# Substitutions in a minibinder against a TetR/AcrR family regulator

The target is a TetR/AcrR family transcriptional regulator from Mycobacteriales. The binding site lies mainly on helices in its C-terminal half, along with neighboring loops, and mixes hydrophobic and charged residues.

Target sequence: MNLRSATETRRNRRKARTAGAILEAAERLFLTRGYHATTVEQLAEEADVAVGSLYGHFGGKEGIYAALIERALELDQRYCDQGWASGGEDPIGRLVGLADGYLRFASENVGYFRIFRFPPPDAPTDGPVGSAAERVTERIRSETERMAGAIAEAIEARVMRDVDPRRAAVFLWAAWDGVIAAHLLPGNMGLTELEFEQVLSLGRQVLTLGLLDPQGGVE

Starting binder, 66 residues: MRMTAEEMKELLRENISRLEDEDLRDFASSALDAIDKEEDDREKMALFAALGRGVFMVLEEEARDS

Co-folded model of the target and the binder:
């Protein structure tokens, strides 16, 4: 390894650390202060970086916020795909696994979950942020379509009652997201962790109990 | 506006009755009844709100489809 190669490797590691620090600062400040009240100077100070470096990495505040949304999309997809896959060949198992994956995404990444589901109301609606936000909407639509497919499979296998699969998917996604929001989003109900665990347990039971075909379990 | 559990339950019954799919109506109504048996008001209210979000989103989709 020559001096020039070692210097380039060091620059790359510093560049990655700097980008990570900026995103971490942005997650905190955008969610606590809002989009417009957060300045590039505050972001740079919080991240312990020069303002010029911040512009170099992201082009400014709009680019930083768009990058946060893209990170939230990646995390949501990774957790939900893992949960979905854990159900194997069983469509009910895939739906349950998906619900658990979404809960894990939200619980382990609360800041990104809030960006995904409850962005600052003053965030831009156009440009790169608007484009990233549209991808969130499409991500949710795509997920409910996947759920509708699994529901249709369960109905065909006679293990679920004959509901409209698309309407049932929308219902289940929104209801489960609502159970999670009761604890994790701003303006929550102030549930203790024990109370939240009870809400999750009853929510799973209630959301699945009435959709299973009573005759489907008899073979 | 702060709703009581009883006020929220009655609103949910009305909205559930508006769902077009009979099997989904029956499911949502059964879910409401199961939640209503819960004695802890905070847990009950959280689940009523979640159920309400599910019902509301379906009603919104039905409106767009008609």
């Amino acid at each position: 390894m020559n001096l020039r190669s070692a210097t380039e490797t060091r620059r790359n590691r510093r560049k990655a650390r700097t980008a990570g620090a900026i995103l971490e600062a942005a997650e905190r400040l955008f969610l606590t202060r809002g989009y417009h009240a957060t300045t590039v100077e505050q972001l740079a100070e919080e991240a312990d970086v020069a303002v010029g470096s911040l512009y170099g990495h992201f082009g400014g505040k709009e680019g930083i916020y768009a990058a946060l949304i893209e990170r939230a999309l990646e995390l949501d997809q990774r957790y939900c795909d893992q949960g979905w896959a854990s159900g194997g060949e069983d469509p009910i198992g895939r739906l349950v696994g998906l619900a658990d994956g979404y809960l894990r995404f939200a619980s382990e990444n609360v800041g990104y979950f809030r960006i995904f589901r409850f962005p600052p109301p003053d965030a831009p609606t156009d440009g790169p942020v608007g484009s990233a936000a549209e991808r969130v909407t499409e991500r949710i639509r795509s997920e409910t379509e996947r759920m509708a497919g699994a529901i249709a499979e369960a109905i065909e296998a006679r293990v679920m009652r004959d509901v409209d699969p698309r309407r049932a998917a929308v219902f289940l996604w929104a209801a489960w997201d609502g159970v999670i929001a009761a604890h994790l989003l701003p303006g929550n109900m102030g549930l203790t962790e024990l109370e939240f665990e009870q809400v999750l347990s009853l929510g799973r039971q209630v959301l699945t109990l009435g959709l299973l075909d009573p005759q489907g379990g008899v073979e | 506006m702060r709703m009581t559990a009883e006020e929220m339950k009655e609103l949910l019954r009305e909205n559930i009755s508006r769902l077009e799919d009979e099997d989904l109506r029956d499911f949502a109504s059964s879910a409401l009844d199961a939640i209503d048996k819960e004695e802890d008001d905070r847990e009950k209210m959280a689940l009523f709100a979640a159920l309400g979000r599910g019902v509301f989103m379906v009603l919104e989709e039905e409106a767009r489809d008609s």

None of these binders has been made or tested; all structures and outcomes are computed. Each step compares one substitution with the parent sequence, the best design so far, and only an improvement is carried forward. Below, residues numbered above 100 belong to the target and the rest to the binder.

## Step 1: E61A

In this binder, E61A greatly reduces predicted binding. Glu61, on helix 3, forms a salt bridge with the target's Arg167, which alanine only grazes. The lost charge pairing probably explains the drop.

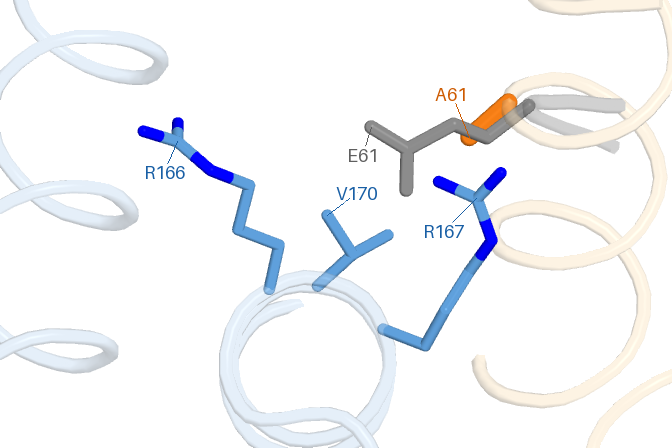
E61A near Arg166, Arg167 and Val170, with the old side chain in gray, the new one in orange and target residues in blue. The close-ups each come from a single predicted structure, whose polar contacts are dashed; the text goes by what most predictions agree on, which may be fewer bonds.

## Step 2: E62L

Relative to the parent sequence, E62L is predicted to make a much poorer binder. Glu62 both lies against Arg167 and pairs with its charge. Leucine could supply the packing but not the charge, and the variant has no reliable docked position, suggesting that the acid matters.

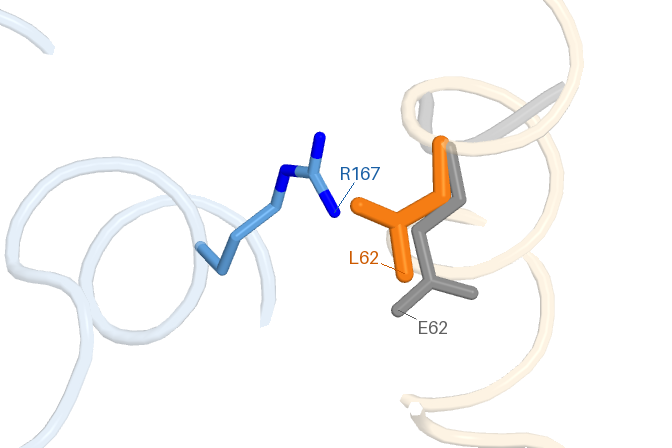
E62L laid onto the parent's pose, beside the target's Arg167.

## Step 3: L47N

With L47N, the target is expected to find the binder a far looser partner. Leu47, on helix 3, rests against Val199 and Leu202; with asparagine, the complex cannot be modelled confidently. These nonpolar side chains offer an amide no hydrogen bonds to replace those it makes with water.

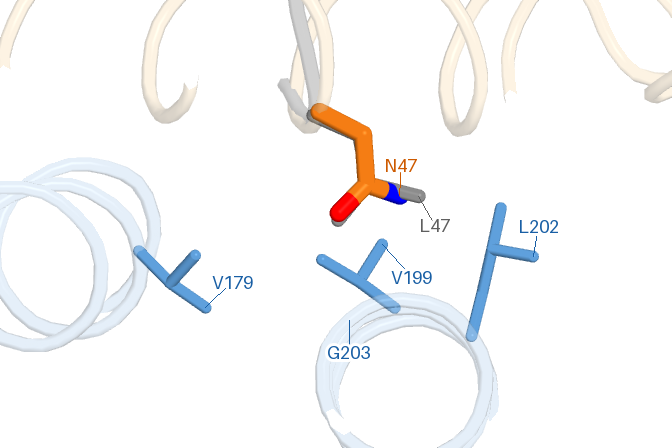
L47N among the target's Val179, Val199, Leu202 and Gly203.

## Step 4: F27N

Variant F27N shows a large loss in computed affinity. Phe27, on helix 2, nestles among Phe171, Leu207, Gly210 and Leu211. The variant's placement is uncertain, but asparagine is probably too small to cover this hydrophobic patch.

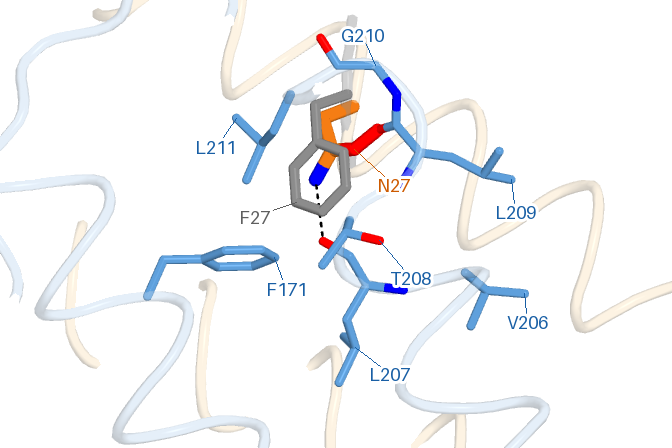
F27N beside the target's Phe171 and the stretch from Val206 to Leu211.

## Step 5: A46G

A46G is predicted to disfavor complex formation strongly. The methyl group of Ala46 touches Val199, and without it no dependable pose emerges. Glycine also makes a helix less stable, so both lost packing and a loosened helix 3 may contribute.

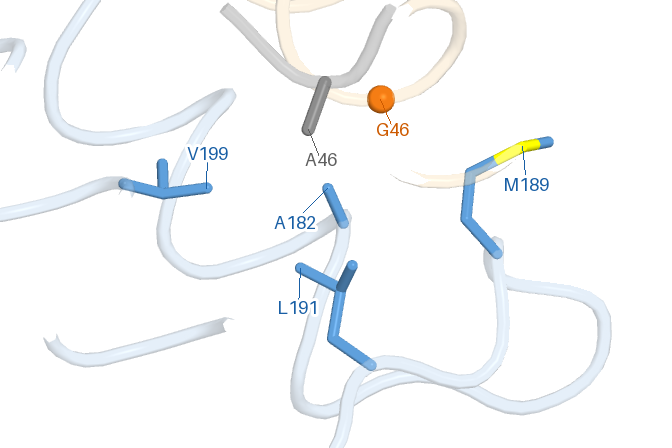
A46G near the target's Ala182, Met189, Leu191 and Val199.

## Step 6: D40N

The prediction for D40N places it above the parent sequence. Asp40, in the loop before helix 3, sits near the target's Glu195, acid against acid. Asparagine has a similar shape but no charge, and hydrogen-bonds to Glu195. Relief of repulsion plausibly drives the gain, even though the binder's Glu43 now lies close to Glu195. D40N joins the parent sequence.

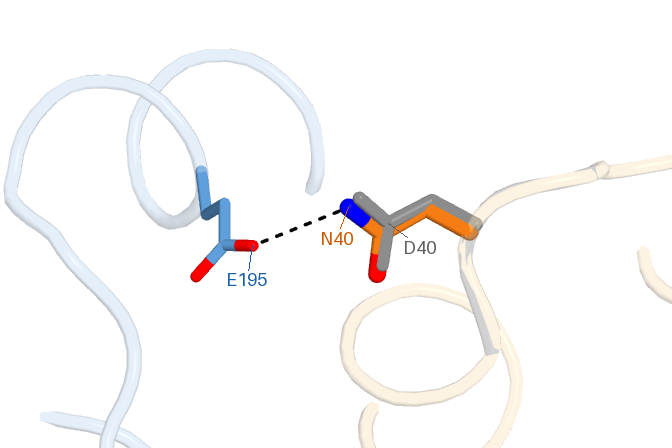
D40N beside the target's Glu195.

## Step 7: G54W

In this binder, G54W sharply reduces modelled binding. Gly54, on helix 3, just brushes Phe171, Ala174 and Ala175. With tryptophan, the binder finds no convincing placement. When even glycine reaches the target, there is probably no room for an indole ring.

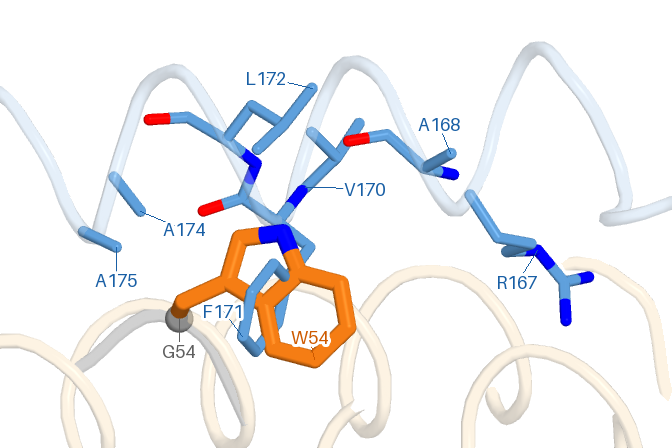
G54W laid onto the parent's pose, with target residues including Phe171, Ala174 and Ala175.

## Step 8: A50L

Relative to the parent sequence, A50L is predicted to make a poorer binder. Ala50, on helix 3, fits against Gly178 and Val179; leucine meets Ala175 and Val179 instead. Ala46 gains contact with Leu191, but the Glu20–Arg167 salt bridge, the Glu38–Leu202 contact and the Asn40–Glu195 hydrogen bond disappear. Such scattered losses suggest that the extra bulk shifts the whole binder.

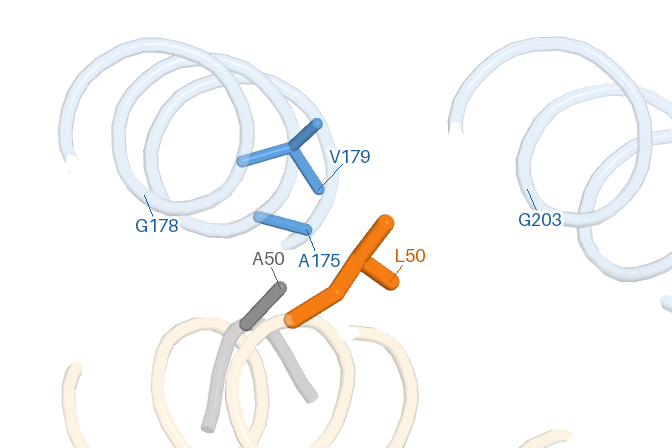
A50L facing the target's Ala175, Gly178, Val179 and Gly203.

## Step 9: V58P

If V58P is introduced, the target is expected to find the binder a much looser partner. Val58 leans on Arg167 and Phe171, whereas the proline variant cannot be placed with confidence. Proline lacks the backbone NH needed for helical hydrogen bonding and probably distorts helix 3.

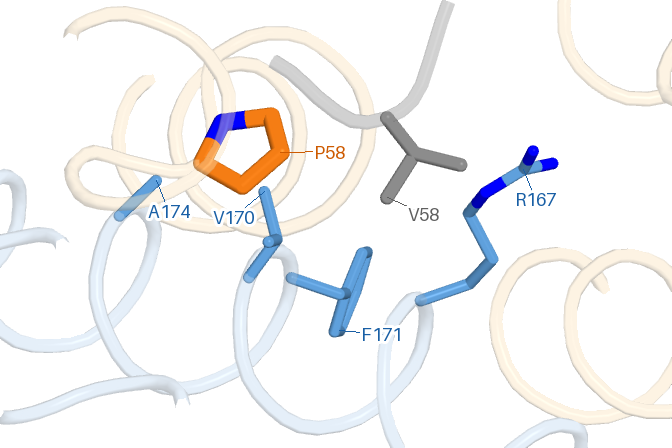
V58P laid onto the parent's pose, near the target's Arg167, Val170, Phe171 and Ala174.

## Step 10: M57G

Variant M57G shows essentially no change in computed affinity. Met57, on helix 3, lies against Ala174, while glycine only skims Val170. The methionine contact appears dispensable, and glycine is tolerated here as it is not at position 46. The parent keeps Met57.

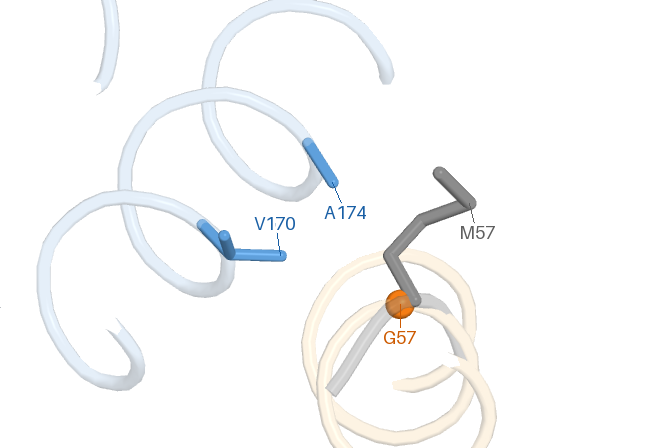
M57G near the target's Val170 and Ala174.

## Step 11: D21W

D21W likely disfavors complex formation, and by a wide margin. Asp21, in the loop before helix 2, hydrogen-bonds to the backbone of Asp164. Tryptophan spreads over Val163, Asp164, Arg167 and Ala168 but gives up that bond. The Glu20–Arg167 salt bridge also goes, as do Asp23's contacts with Asp162 and Val163. Broader contact apparently cannot make up for disturbing this polar arrangement.

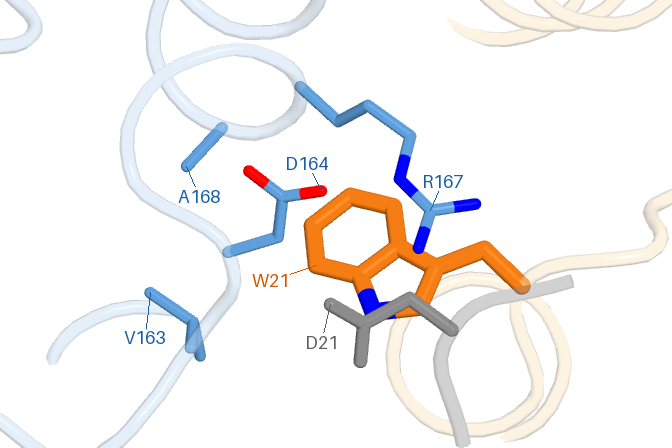
D21W against the target's Val163, Asp164, Arg167 and Ala168.

## Step 12: F27H

Modelling places F27H above the parent sequence. Histidine keeps phenylalanine's contacts with Phe171, Leu207, Gly210 and Leu211, reaches Thr208, and hydrogen-bonds to the backbone of Leu207. Nearby, Asp23 and Asp26 settle against Arg161, though Asp23 leaves Asp162 and Val163, and Arg42 leaves Leu191.

Compare F27N: polarity alone does not help. Histidine probably suits the patch because it keeps a flat ring while adding a hydrogen bond. F27H joins D40N in the parent sequence.

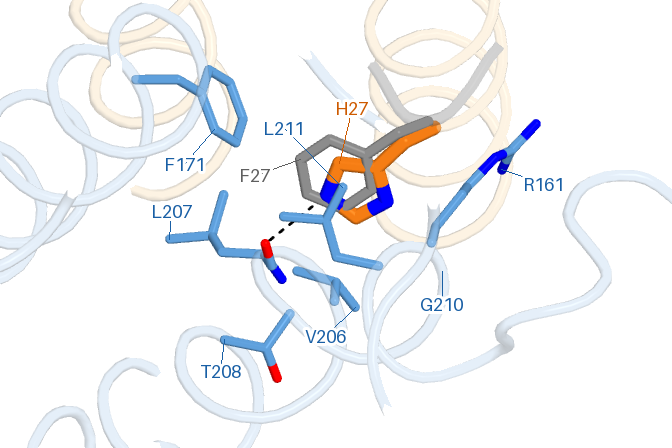
F27H with target residues including Phe171, Leu207, Thr208, Gly210 and Leu211.

## Step 13: D23A

In this binder, D23A does not appreciably alter predicted binding. Asp23, on helix 2, forms a salt bridge with Arg161; alanine simply touches Arg161 and Val163. Asp26 loses its packing against Arg161 but keeps its own salt bridge, which may make Asp23's redundant. New contacts may also compensate: Asp21 meets Val163, and His27 bonds to the backbone of Gly210. The parent keeps Asp23.

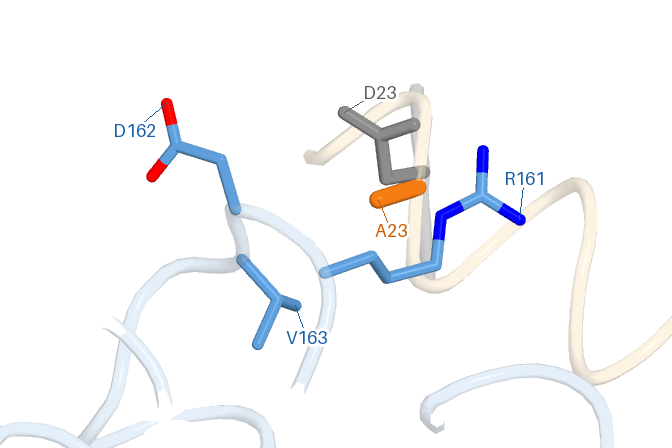
D23A beside the target's Arg161, Asp162 and Val163.

## Step 14: R53S

Relative to the parent sequence, R53S is predicted to make a roughly equivalent binder. Arg53, on helix 3, pairs with Asp177 but also lies near the positively charged Arg117. Serine retains only the contact with Ala174. Losing an attraction and a repulsion together may cancel out, and Arg53 stays.

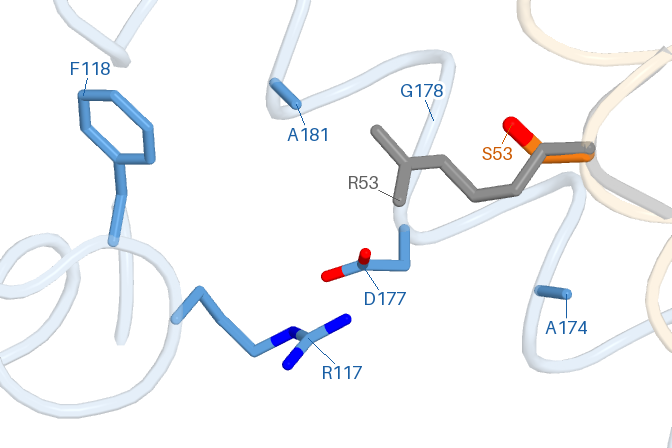
R53S with target residues including Arg117, Ala174 and Asp177.

## Step 15: V55F

With V55F, the target is expected to find the binder a far looser partner. Val55, on helix 3, scarcely reaches Phe171. Phenylalanine presses against it, but His27 loses its own contact there. Asp23 regains Asp162 and Val163, while Asp21 comes near the like-charged Asp164. The new ring seems to compete with His27 for Phe171.

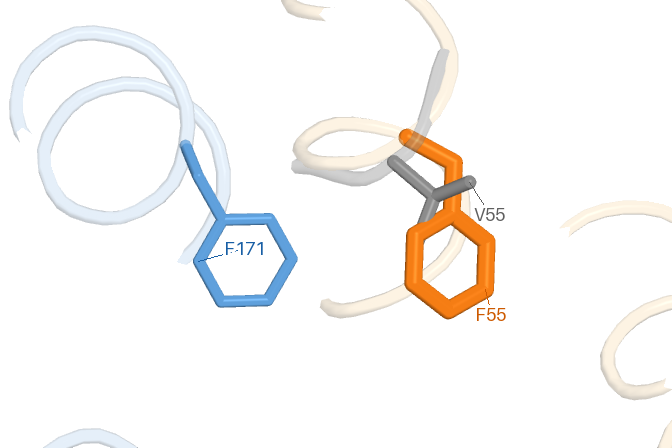
V55F beside the target's Phe171.

## Step 16: E38L

Variant E38L has about the same computed affinity as the parent. Glu38, in the loop before helix 3, touches Leu202, and so does leucine. The nonpolar part of glutamate's side chain may already provide all this contact needs, and Glu38 stays.

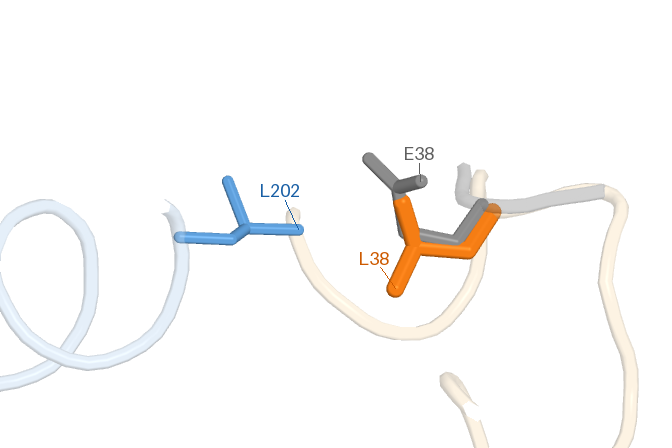
E38L beside the target's Leu202.

## Step 17: A50F

A50F is predicted to weigh heavily against complex formation. Where Ala50 sits snugly against Gly178 and Val179, phenylalanine leaves the binder without a trustworthy pose. The penalty grows from leucine to phenylalanine, which points to a size limit.

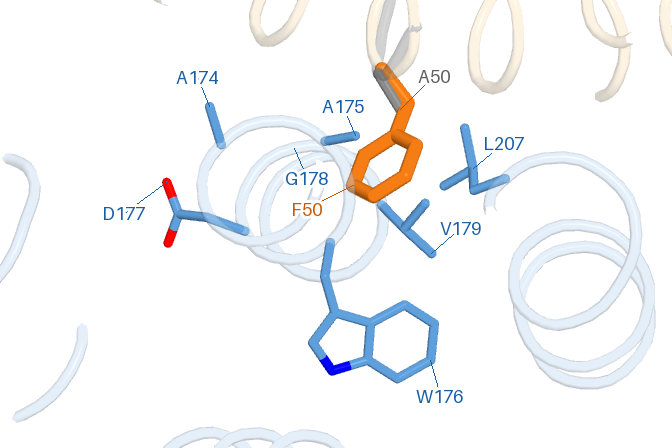
A50F laid onto the parent's pose, with target residues including Ala175, Gly178 and Val179.

## Step 18: N40H

The prediction for N40H places it about level with the parent sequence. Asn40 hydrogen-bonds to Glu195, whereas histidine makes no persistent target contact. Meanwhile, Arg42 bonds to the backbone of Met189, and Glu43 is no longer close to Glu195. These shifts may compensate, but the tie also suggests that removing aspartate's charge matters more than asparagine's hydrogen bond. Asn40 stays.

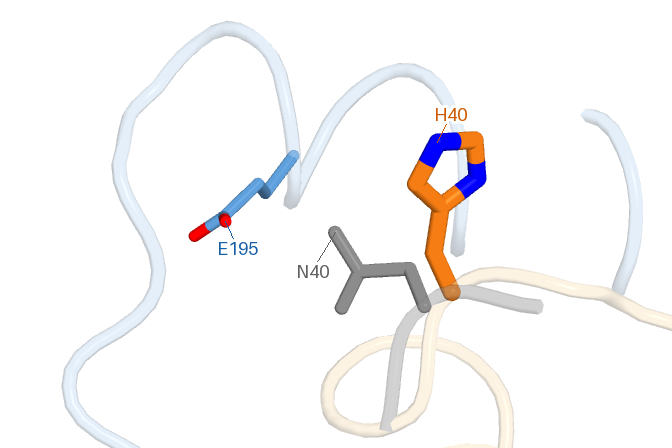
N40H near the target's Glu195.

## The resulting design

The best design carries F27H and D40N. It is predicted to bind far better than the starting binder, with a confidently modelled interface.

Final sequence: MRMTAEEMKELLRENISRLEDEDLRDHASSALDAIDKEENDREKMALFAALGRGVFMVLEEEARDS

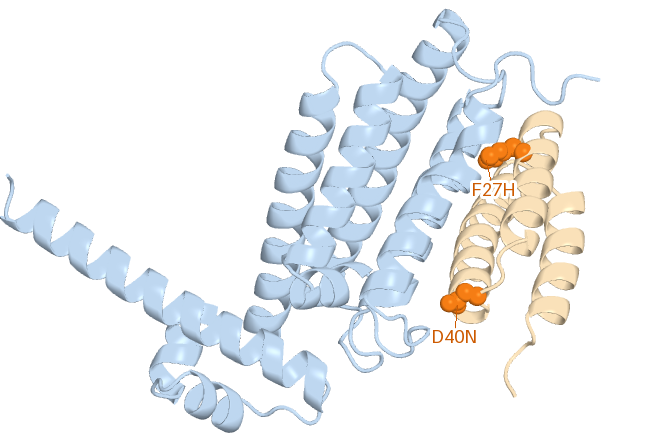
The final complex, with the target in pale blue, the binder in pale orange and the side chains that differ from the start as orange spheres.

## What this target wants from a binder

The predictions favor a close-fitting hydrophobic center. Binder position 27 needs a ring against the target's Phe171 and Leu207, preferably histidine, which also bonds to the backbone. Leu47 supplies nonpolar packing against Val199 and Leu202. Alanine suits positions 46 and 50, glycine suits 54, and valine suits 55 and 58.

Around that center, the predictions favor acids at binder positions 61 and 62, facing the target's arginines; in the final model, Glu61 pairs with Arg166 and Glu62 with Arg167. They also favor Asp21 for its bond to the backbone of Asp164, and asparagine or histidine at position 40, beside Glu195. Positions 23, 38, 53 and 57 each tolerate the one substitution tried.

The features to avoid, by these predictions, are added bulk at 21, 50, 54 or 55, asparagine at 27 or 47, glycine at 46, proline at 58, and a negative charge at 40.